# Side-chain swaps in a nanobody against glutaredoxin-related protein

Target, glutaredoxin-related protein: MIKIYGMRTCPDCTFVDEQVVNDSRFEVIDIGEHVRNLKAFLKLRDNNPVFDDAKRHGYAGIPCFVLEDGRVTLSPEEVGLQSRDEKAPSCRLDGKGC

Starting nanobody, numbered sequentially along the chain: EVQLVESGGGLVQPGGSLRLSCAASGRLSGILLMAWYRQAPGKGRELVAGIFFDGETDYADSVKGRFTISRDNAKNTLYLQMNSLRPEDTAVYYCAALILFRSSGPSGKPLLRYYWGQGTLVTVSS

Structure prediction before any mutation:
């Protein structure tokens, strides 16, 4: 079962969550609902280099996908889902991640 | 903006006690965790104690039973009561707040940031 860490108030997260409604391949984990979920996410974020870019720019790094073999990715496409960010703005002069 | 200001550090003998305070001000919505970290000379910064948004607390094993974290929500102040101090507790102690900012707009990306105080020195020595 692939775990999806995110928050209900995050549009990228809810866009992904809607794709997996009633899909037993995925488990949605809301990090704002219970401290247990937040602690699990923070441990992932602190111990996986996939978060290095997000941490450098101050992004939370959600939605985040943990595959059954323990691999971690921030790309919905790597788990067969679509990302919401089809029109990501380019703000290279004022830094990454507008 | 968020500002964290620590106080209460100083020199104390082994077995003594100190109480650290951290006054928080500014935009304080979205706090997921408030915590005390410490950094001894030549070492990395380590978690000492934390209090989460639901009031649950965690402690490093090295301080369990000796240190108590608490928070006064009305004053936005975090405390660390340190009892039975040992020389290995000598460090600069930092107050930290982990804050989630919801982002609305084209990017939609939430931010998760630590804010840090300037630190207060605790020295445990004969």
């Amino acid at each position: 079962m692939i775990k999806i860490y995110g928050m209900r108030t995050c549009p990228d997260c809810t866009f992904v969550d809607e794709q997996v409604v009633n899909d037993s391949r995925f488990e949605v984990i809301d990090i704002g609902e219970h401290v247990r979920n937040l602690k699990a996410f923070l441990k992932l974020r602190d111990n996986n280099p996939v978060f290095d870019d997000a941490k450098r720019h101050g992004y939370a790094g959600i939605p985040c996908f943990v595959l059954e073999d323990g691999r971690v990715t921030l790309s919905p496409e790597e788990v067969g889902l679509q990302s919401r960010d089809e029109k990501a703005p380019s703000c290279r002069l004022d830094g990454k991640g507008c | 903006e968020v500002q964290l200001v620590e106080s209460g550090g100083g020199l104390v003998q082994p077995g003594g006690s100190l109480r650290l305070s951290c006054a928080a001000s500014g935009r304080l919505s979205g706090i997921l965790l408030m915590a005390w970290y410490r950094q001894a000379p030549g070492k990395g910064r380590e978690l000492v104690a934390g209090i989460f948004f639901d009031g649950e607390t965690d402690y490093a094993d090295s301080v369990k039973g000796r240190f108590t974290i608490s928070r006064d929500n009305a004053k936005n102040t975090l405390y660390l009561q340190m009892n039975s101090l040992r020389p290995e507790d000598t460090a600069v102690y930092y107050c930290a707040a982990l804050i989630l900012f919801r982002s609305s707009g084209p990017s939609g990306k939430p931010l998760l940031r630590y804010y840090w105080g300037q630190g207060t020195l605790v020295t445990v020595s004969s």

All structures and binding outcomes here were predicted by computation, and none was measured.

## The CDR3 and CDR2 contacts

The first mutant, L111D, replaced a CDR3 leucine that rested on the target's Tyr59. Predicted binding was weaker than for the baseline, meaning the best design so far. No reliable pose emerged, perhaps because a short, charged aspartate covers an aromatic ring poorly.

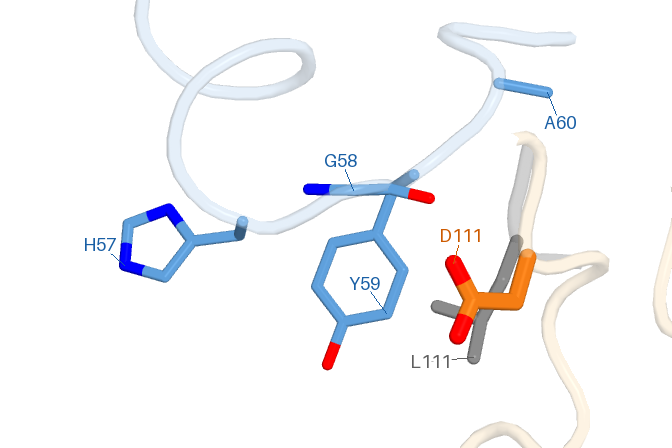
L111D, with the old side chain gray, the new one orange, and target His57, Gly58, Tyr59 and Ala60 blue. In every panel, a dashed line is a polar contact in that particular model; the text goes by what most predictions agree on, which may be fewer bonds.

In CDR2, F52L exchanged a ring that lay against target Val35, Leu38 and Lys39. This weakened predicted binding and left the pose uncertain. Leucine is also hydrophobic, but probably lacks the breadth to span this stretch of helix.

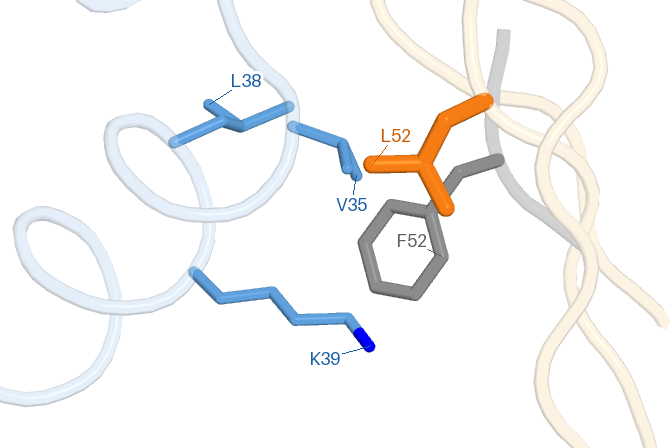
F52L beside target Val35, Leu38 and Lys39.

L112Y altered a leucine that touched target Arg45 and Ala60 and shared a backbone hydrogen bond with target Gly58. Predicted binding was far weaker, with no dependable placement of the binder. A bulky ring may keep the two backbones from pairing.

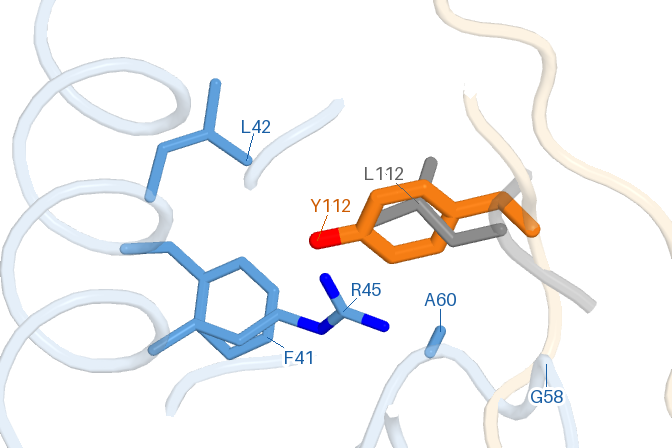
L112Y laid onto the baseline pose, with target Phe41, Leu42, Arg45, Gly58 and Ala60.

L98F+R102S changed two CDR3 residues, Leu98 against target Leu42 and Arg102 against target Thr9. The pair gave weaker predicted binding and no trustworthy pose. Crowding by phenylalanine or the loss of arginine's reach could each be responsible.

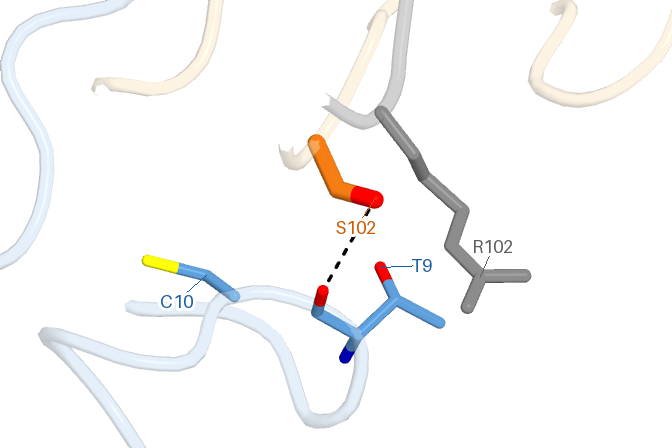
R102S near target Thr9 and Cys10.

P110W replaced a proline that sat on target Cys10 and Ile62, its backbone hydrogen-bonded to that of target Ala60. Binding was predicted to be weaker. The pose was unresolved, though tryptophan's rigid double ring may simply be too large here.

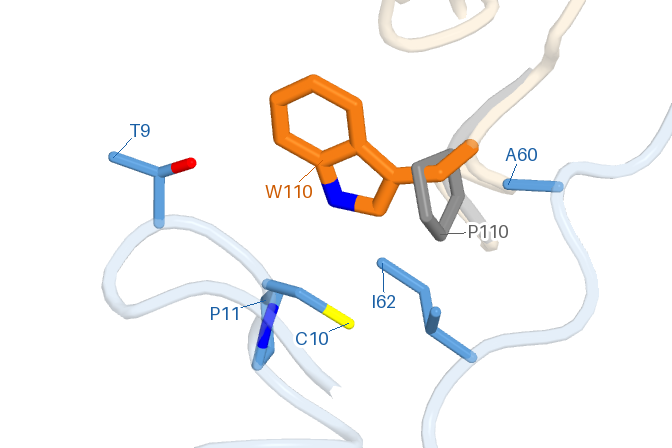
P110W among target Thr9, Cys10, Pro11, Ala60 and Ile62.

S107I changed a CDR3 serine that only grazed target Arg84 and Pro89. Predicted binding was about the same, so the baseline stood. Isoleucine merely brushed Arg84, apparently finding little surface to bury.

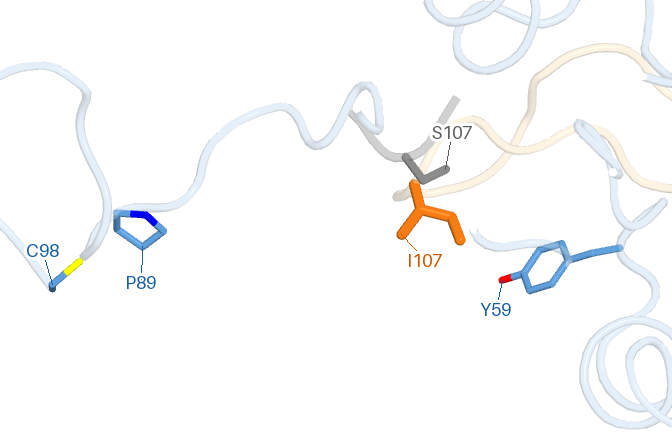
S107I with target Tyr59, Pro89 and Cys98.

S107G removed the same lightly touching side chain altogether. Predicted binding hardly moved, and the swap was not kept. The pose shifted, with the glycine backbone hydrogen-bonding to target Arg84 and binder Arg113 settling against target Gly58. Extra contacts need not add up to a gain.

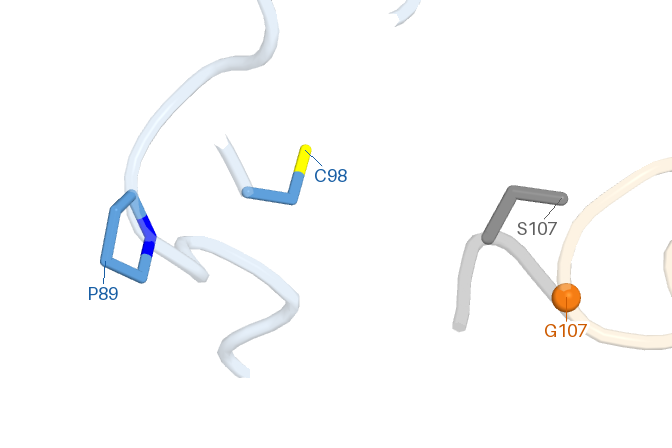
S107G with target Pro89 and Cys98.

P110S put a small polar residue in place of the proline on target Cys10 and Ile62. The mutant had weaker predicted binding and could not be placed with confidence. Serine probably offers too little nonpolar surface for this patch.

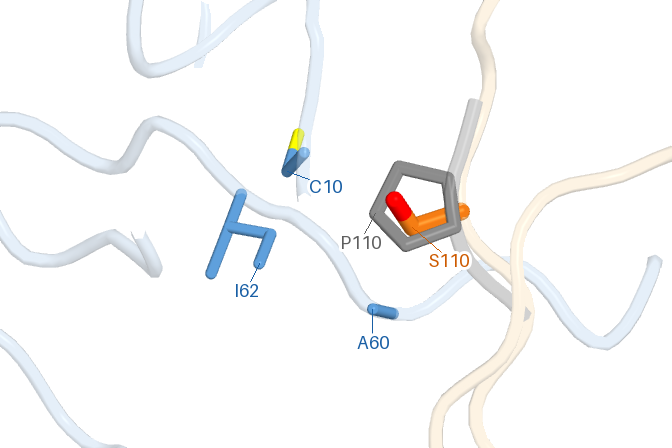
P110S beside target Cys10, Ala60 and Ile62.

P110Y offered the same patch a single aromatic ring. With predicted binding essentially unchanged, proline stayed. Tyrosine kept the backbone bond to target Ala60, lay on Thr9, Cys10 and Pro11, and hydrogen-bonded to the Thr9 backbone, but gave up Ile62. Binder Phe53 gained target Gly32, while binder Arg102 lost Thr9. The gains and losses may have cancelled.

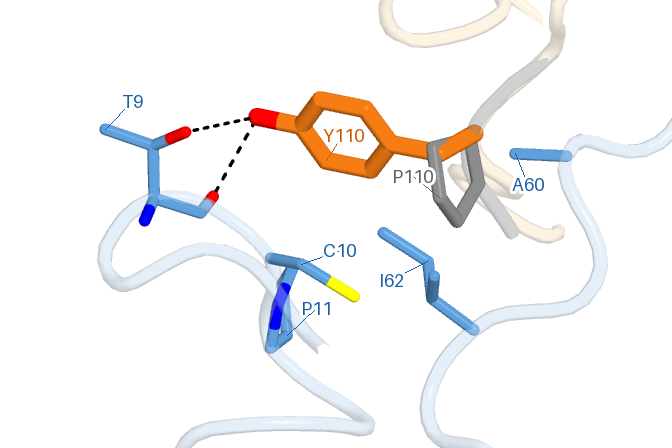
P110Y among target Thr9, Cys10, Pro11, Ala60 and Ile62.

## Along the target helix from Val35 to Leu42

D58L replaced a CDR2 aspartate that formed a salt bridge with target Lys39. Predicted binding weakened, and no clear pose remained. Leucine cannot pair with a charge, which suggests that this bridge mattered even with binder Glu56 supplying another.

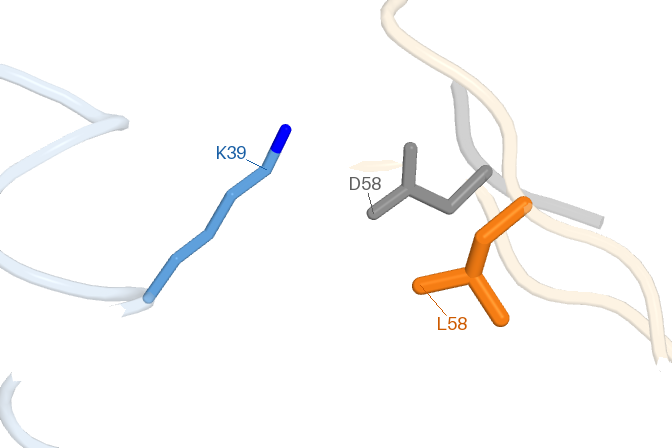
D58L next to target Lys39.

L98H+S107G combined a swap at the leucine touching target Leu42 with one at the serine skimming target Arg84 and Pro89. The result was weaker predicted binding, without a settled pose. Since S107G alone was neutral, histidine is the likelier cause, perhaps being too polar or the wrong shape for Leu42.

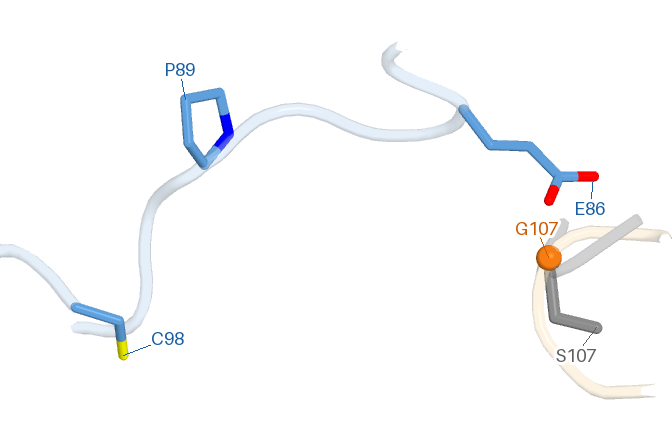
S107G in the double mutant, with target Glu86, Pro89 and Cys98.

L33I+F52Y changed Leu33 in CDR1, which had no consistent target contact, and the ring on target Val35, Leu38 and Lys39. Predicted binding was stronger, and this mutant became the baseline. Ile33 lightly touched target Leu38 and Leu42, Tyr52 lay on Val35 and Lys39, and binder Phe53 reached target Gly32. Tyrosine keeps the ring and adds a hydroxyl that may suit the charged surroundings, but neither swap can be credited alone.

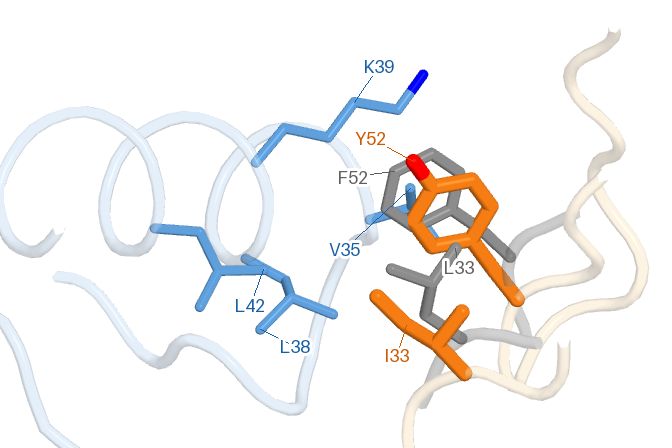
L33I+F52Y with target Val35, Leu38, Lys39 and Leu42.

## Around the target's His57 and Gly58

I33Y+R113K altered two marginal contacts, Ile33 near target Leu38 and Leu42, and Arg113 near target His57 and Gly58. Against the new baseline, predicted binding was weaker. Tyr33 found no steady partner and Lys113 only grazed Gly58. Such small contact changes do not clearly explain the result.

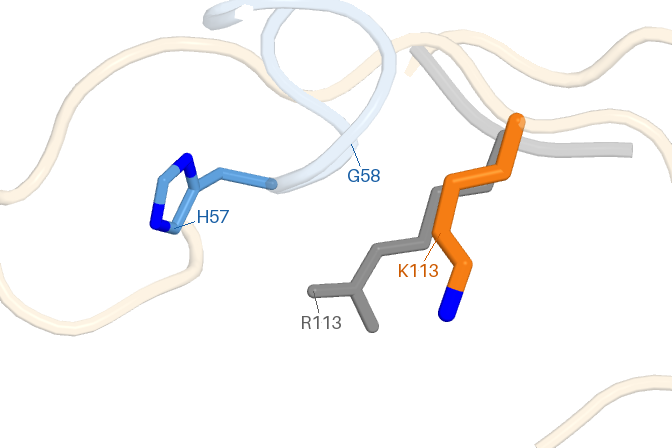
R113K near target His57 and Gly58.

L112I substituted an isomer for the leucine that touched target Arg45 and Ala60 and paired backbones with Gly58. Predicted binding became far weaker, and no credible pose was found. Isoleucine branches closer to the backbone and might disturb that pairing. Together with L112Y, this suggests a site that selects for leucine's shape.

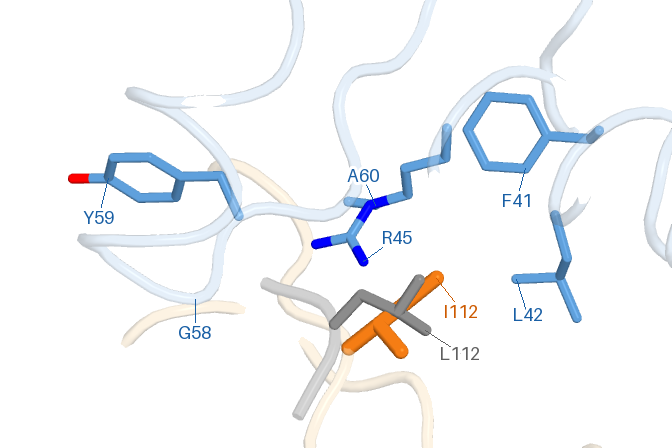
L112I among target Phe41, Leu42, Arg45, Gly58, Tyr59 and Ala60.

## The CDR2 turn and the CDR3 tip

F53L shrank a CDR2 side chain that spread over target Gly32, His34, Val35 and Leu38. Weaker predicted binding followed. Leu53 held no lasting contact, although binder Glu56 gained target Val35 and binder Arg102 gained target Pro11. The broad ring seems necessary to reach across this junction of loop and helix.

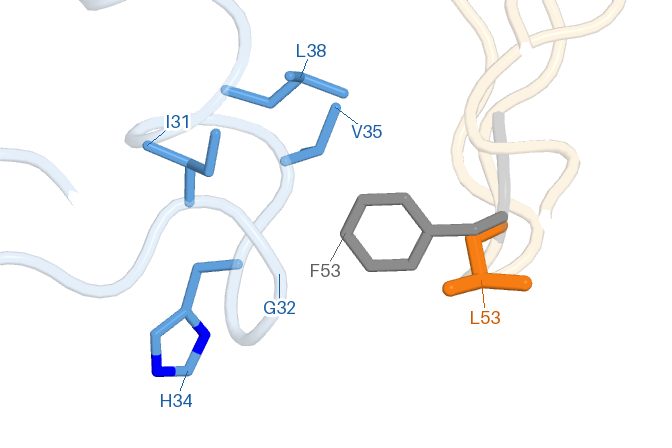
F53L with target Ile31, Gly32, His34, Val35 and Leu38.

G105W added a large ring at a CDR3 glycine with no regular target contact. Predicted binding stayed about level, and glycine was retained. Tryptophan did not engage the target either, presumably because this position lies clear of it.

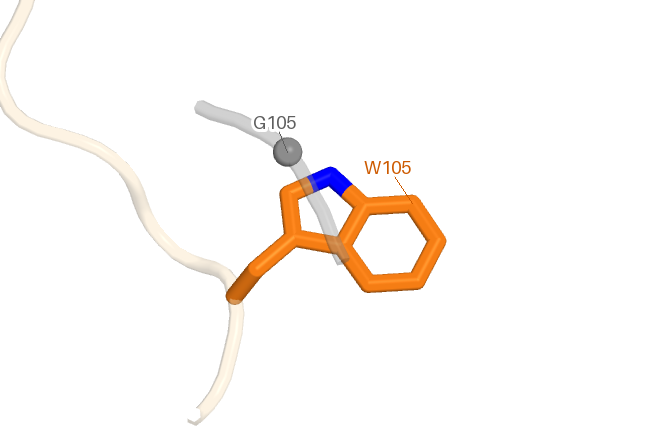
G105W with the old binder laid onto the new pose and no target residue close enough to draw.

D54N removed the charge from a CDR2 residue resting on target Val35. This strengthened predicted binding, and the swap joined the baseline. Asn54 kept the contact, and binder Glu56 now touched Val35 too. A neutral amide probably costs less than a carboxylate to shield from water beside a hydrophobic valine.

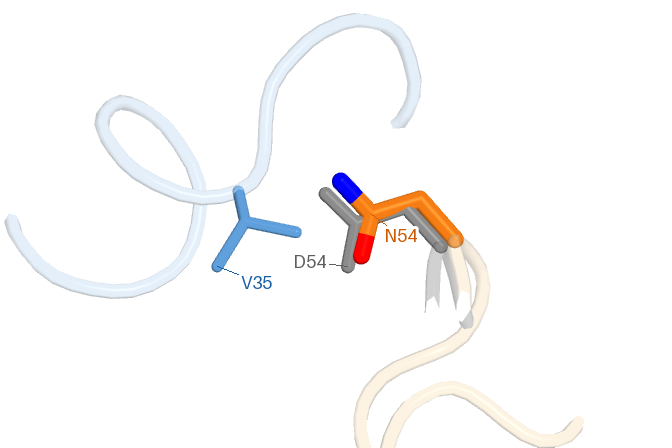
D54N beside target Val35.

P110M gave a flexible nonpolar side chain to the position where proline met target Cys10 and Ile62. Predicted binding grew stronger, making this the new baseline. Methionine kept both contacts and the backbone bond to target Ala60, and added Thr9. Binder Arg102 moved from Thr9 to target Pro11, the binder's Ser107 backbone hydrogen-bonded to target Arg84, and binder Lys109 formed a salt bridge with target Asp85, while binder Glu56 left target Val35. Methionine may fill more space than proline or serine while bending to fit where aromatic rings cannot.

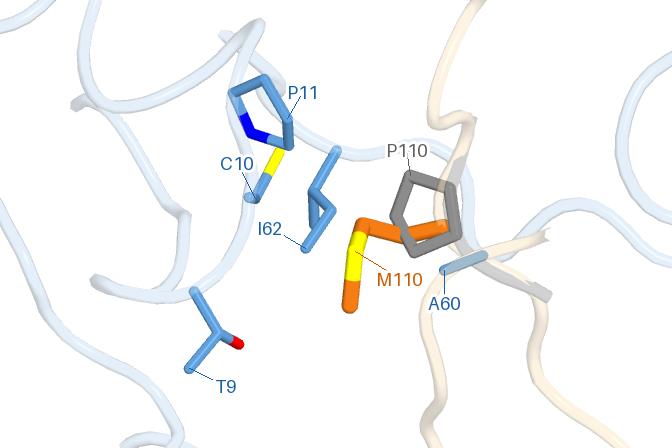
P110M among target Thr9, Cys10, Pro11, Ala60 and Ile62.

Y52E put an acid in place of the ring that now covered target Val35, Leu38 and Lys39. Predicted binding was far weaker. Glu52 touched Val35 and formed a salt bridge with Lys39 but lost Leu38, and the bridges from binder Asp58 to Lys39 and binder Lys109 to target Asp85 disappeared. The new acid probably competed for an already paired lysine while sacrificing aromatic packing.

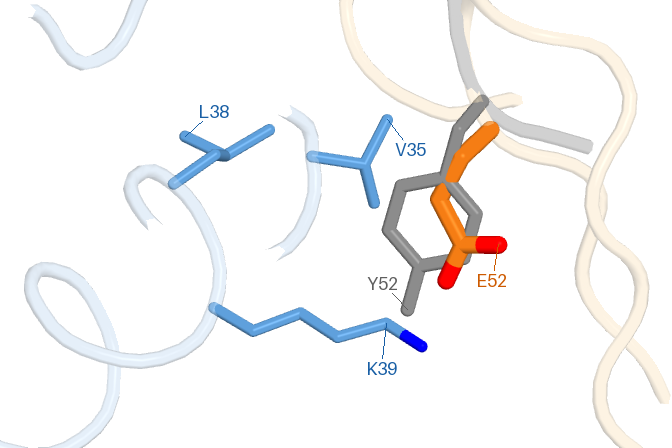
Y52E beside target Val35, Leu38 and Lys39.

## The whole interface

The best design carried L33I+F52Y+D54N+P110M, and its predicted binding was far stronger than the start's, with a confidently modelled interface.

Its sequence: EVQLVESGGGLVQPGGSLRLSCAASGRLSGILIMAWYRQAPGKGRELVAGIYFNGETDYADSVKGRFTISRDNAKNTLYLQMNSLRPEDTAVYYCAALILFRSSGPSGKMLLRYYWGQGTLVTVSS

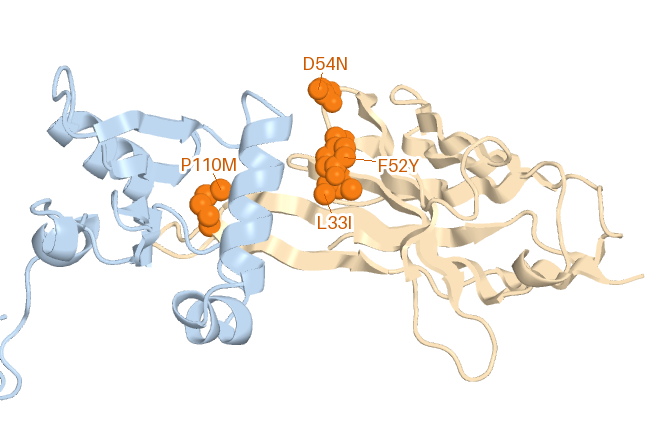
The final complex, with the target pale blue, the binder pale orange, and side chains that differ from the start as orange spheres.

Around the target's Val35, Leu38 and Lys39, the predictions favor aromatic rings at binder positions 52 and 53, a neutral amide at 54, and acids at 56 and 58 to pair with the lysine. Binder Leu32 and Leu98 complete the cover of this helix, and Leu100 meets target Met7, although positions 32, 56 and 100 were never varied.

Along the target loop from Gly58 to Ile62, they favor a nonpolar CDR3 stretch held by backbone hydrogen bonds: methionine at 110, leucine at 111 against target Tyr59, and specifically leucine at 112. Beside it, binder Lys109 pairs with target Asp12 and Asp85 in the model.

The predictions argue against trading either CDR2 ring for leucine, placing acids at binder positions 52 or 111, removing the acid at 58, putting serine or tryptophan at 110, or reshaping Leu112. Rings at 98 are also suspect, though seen only in double mutants. Added bulk at 105 or 107, where the binder scarcely meets the target, brings no predicted benefit.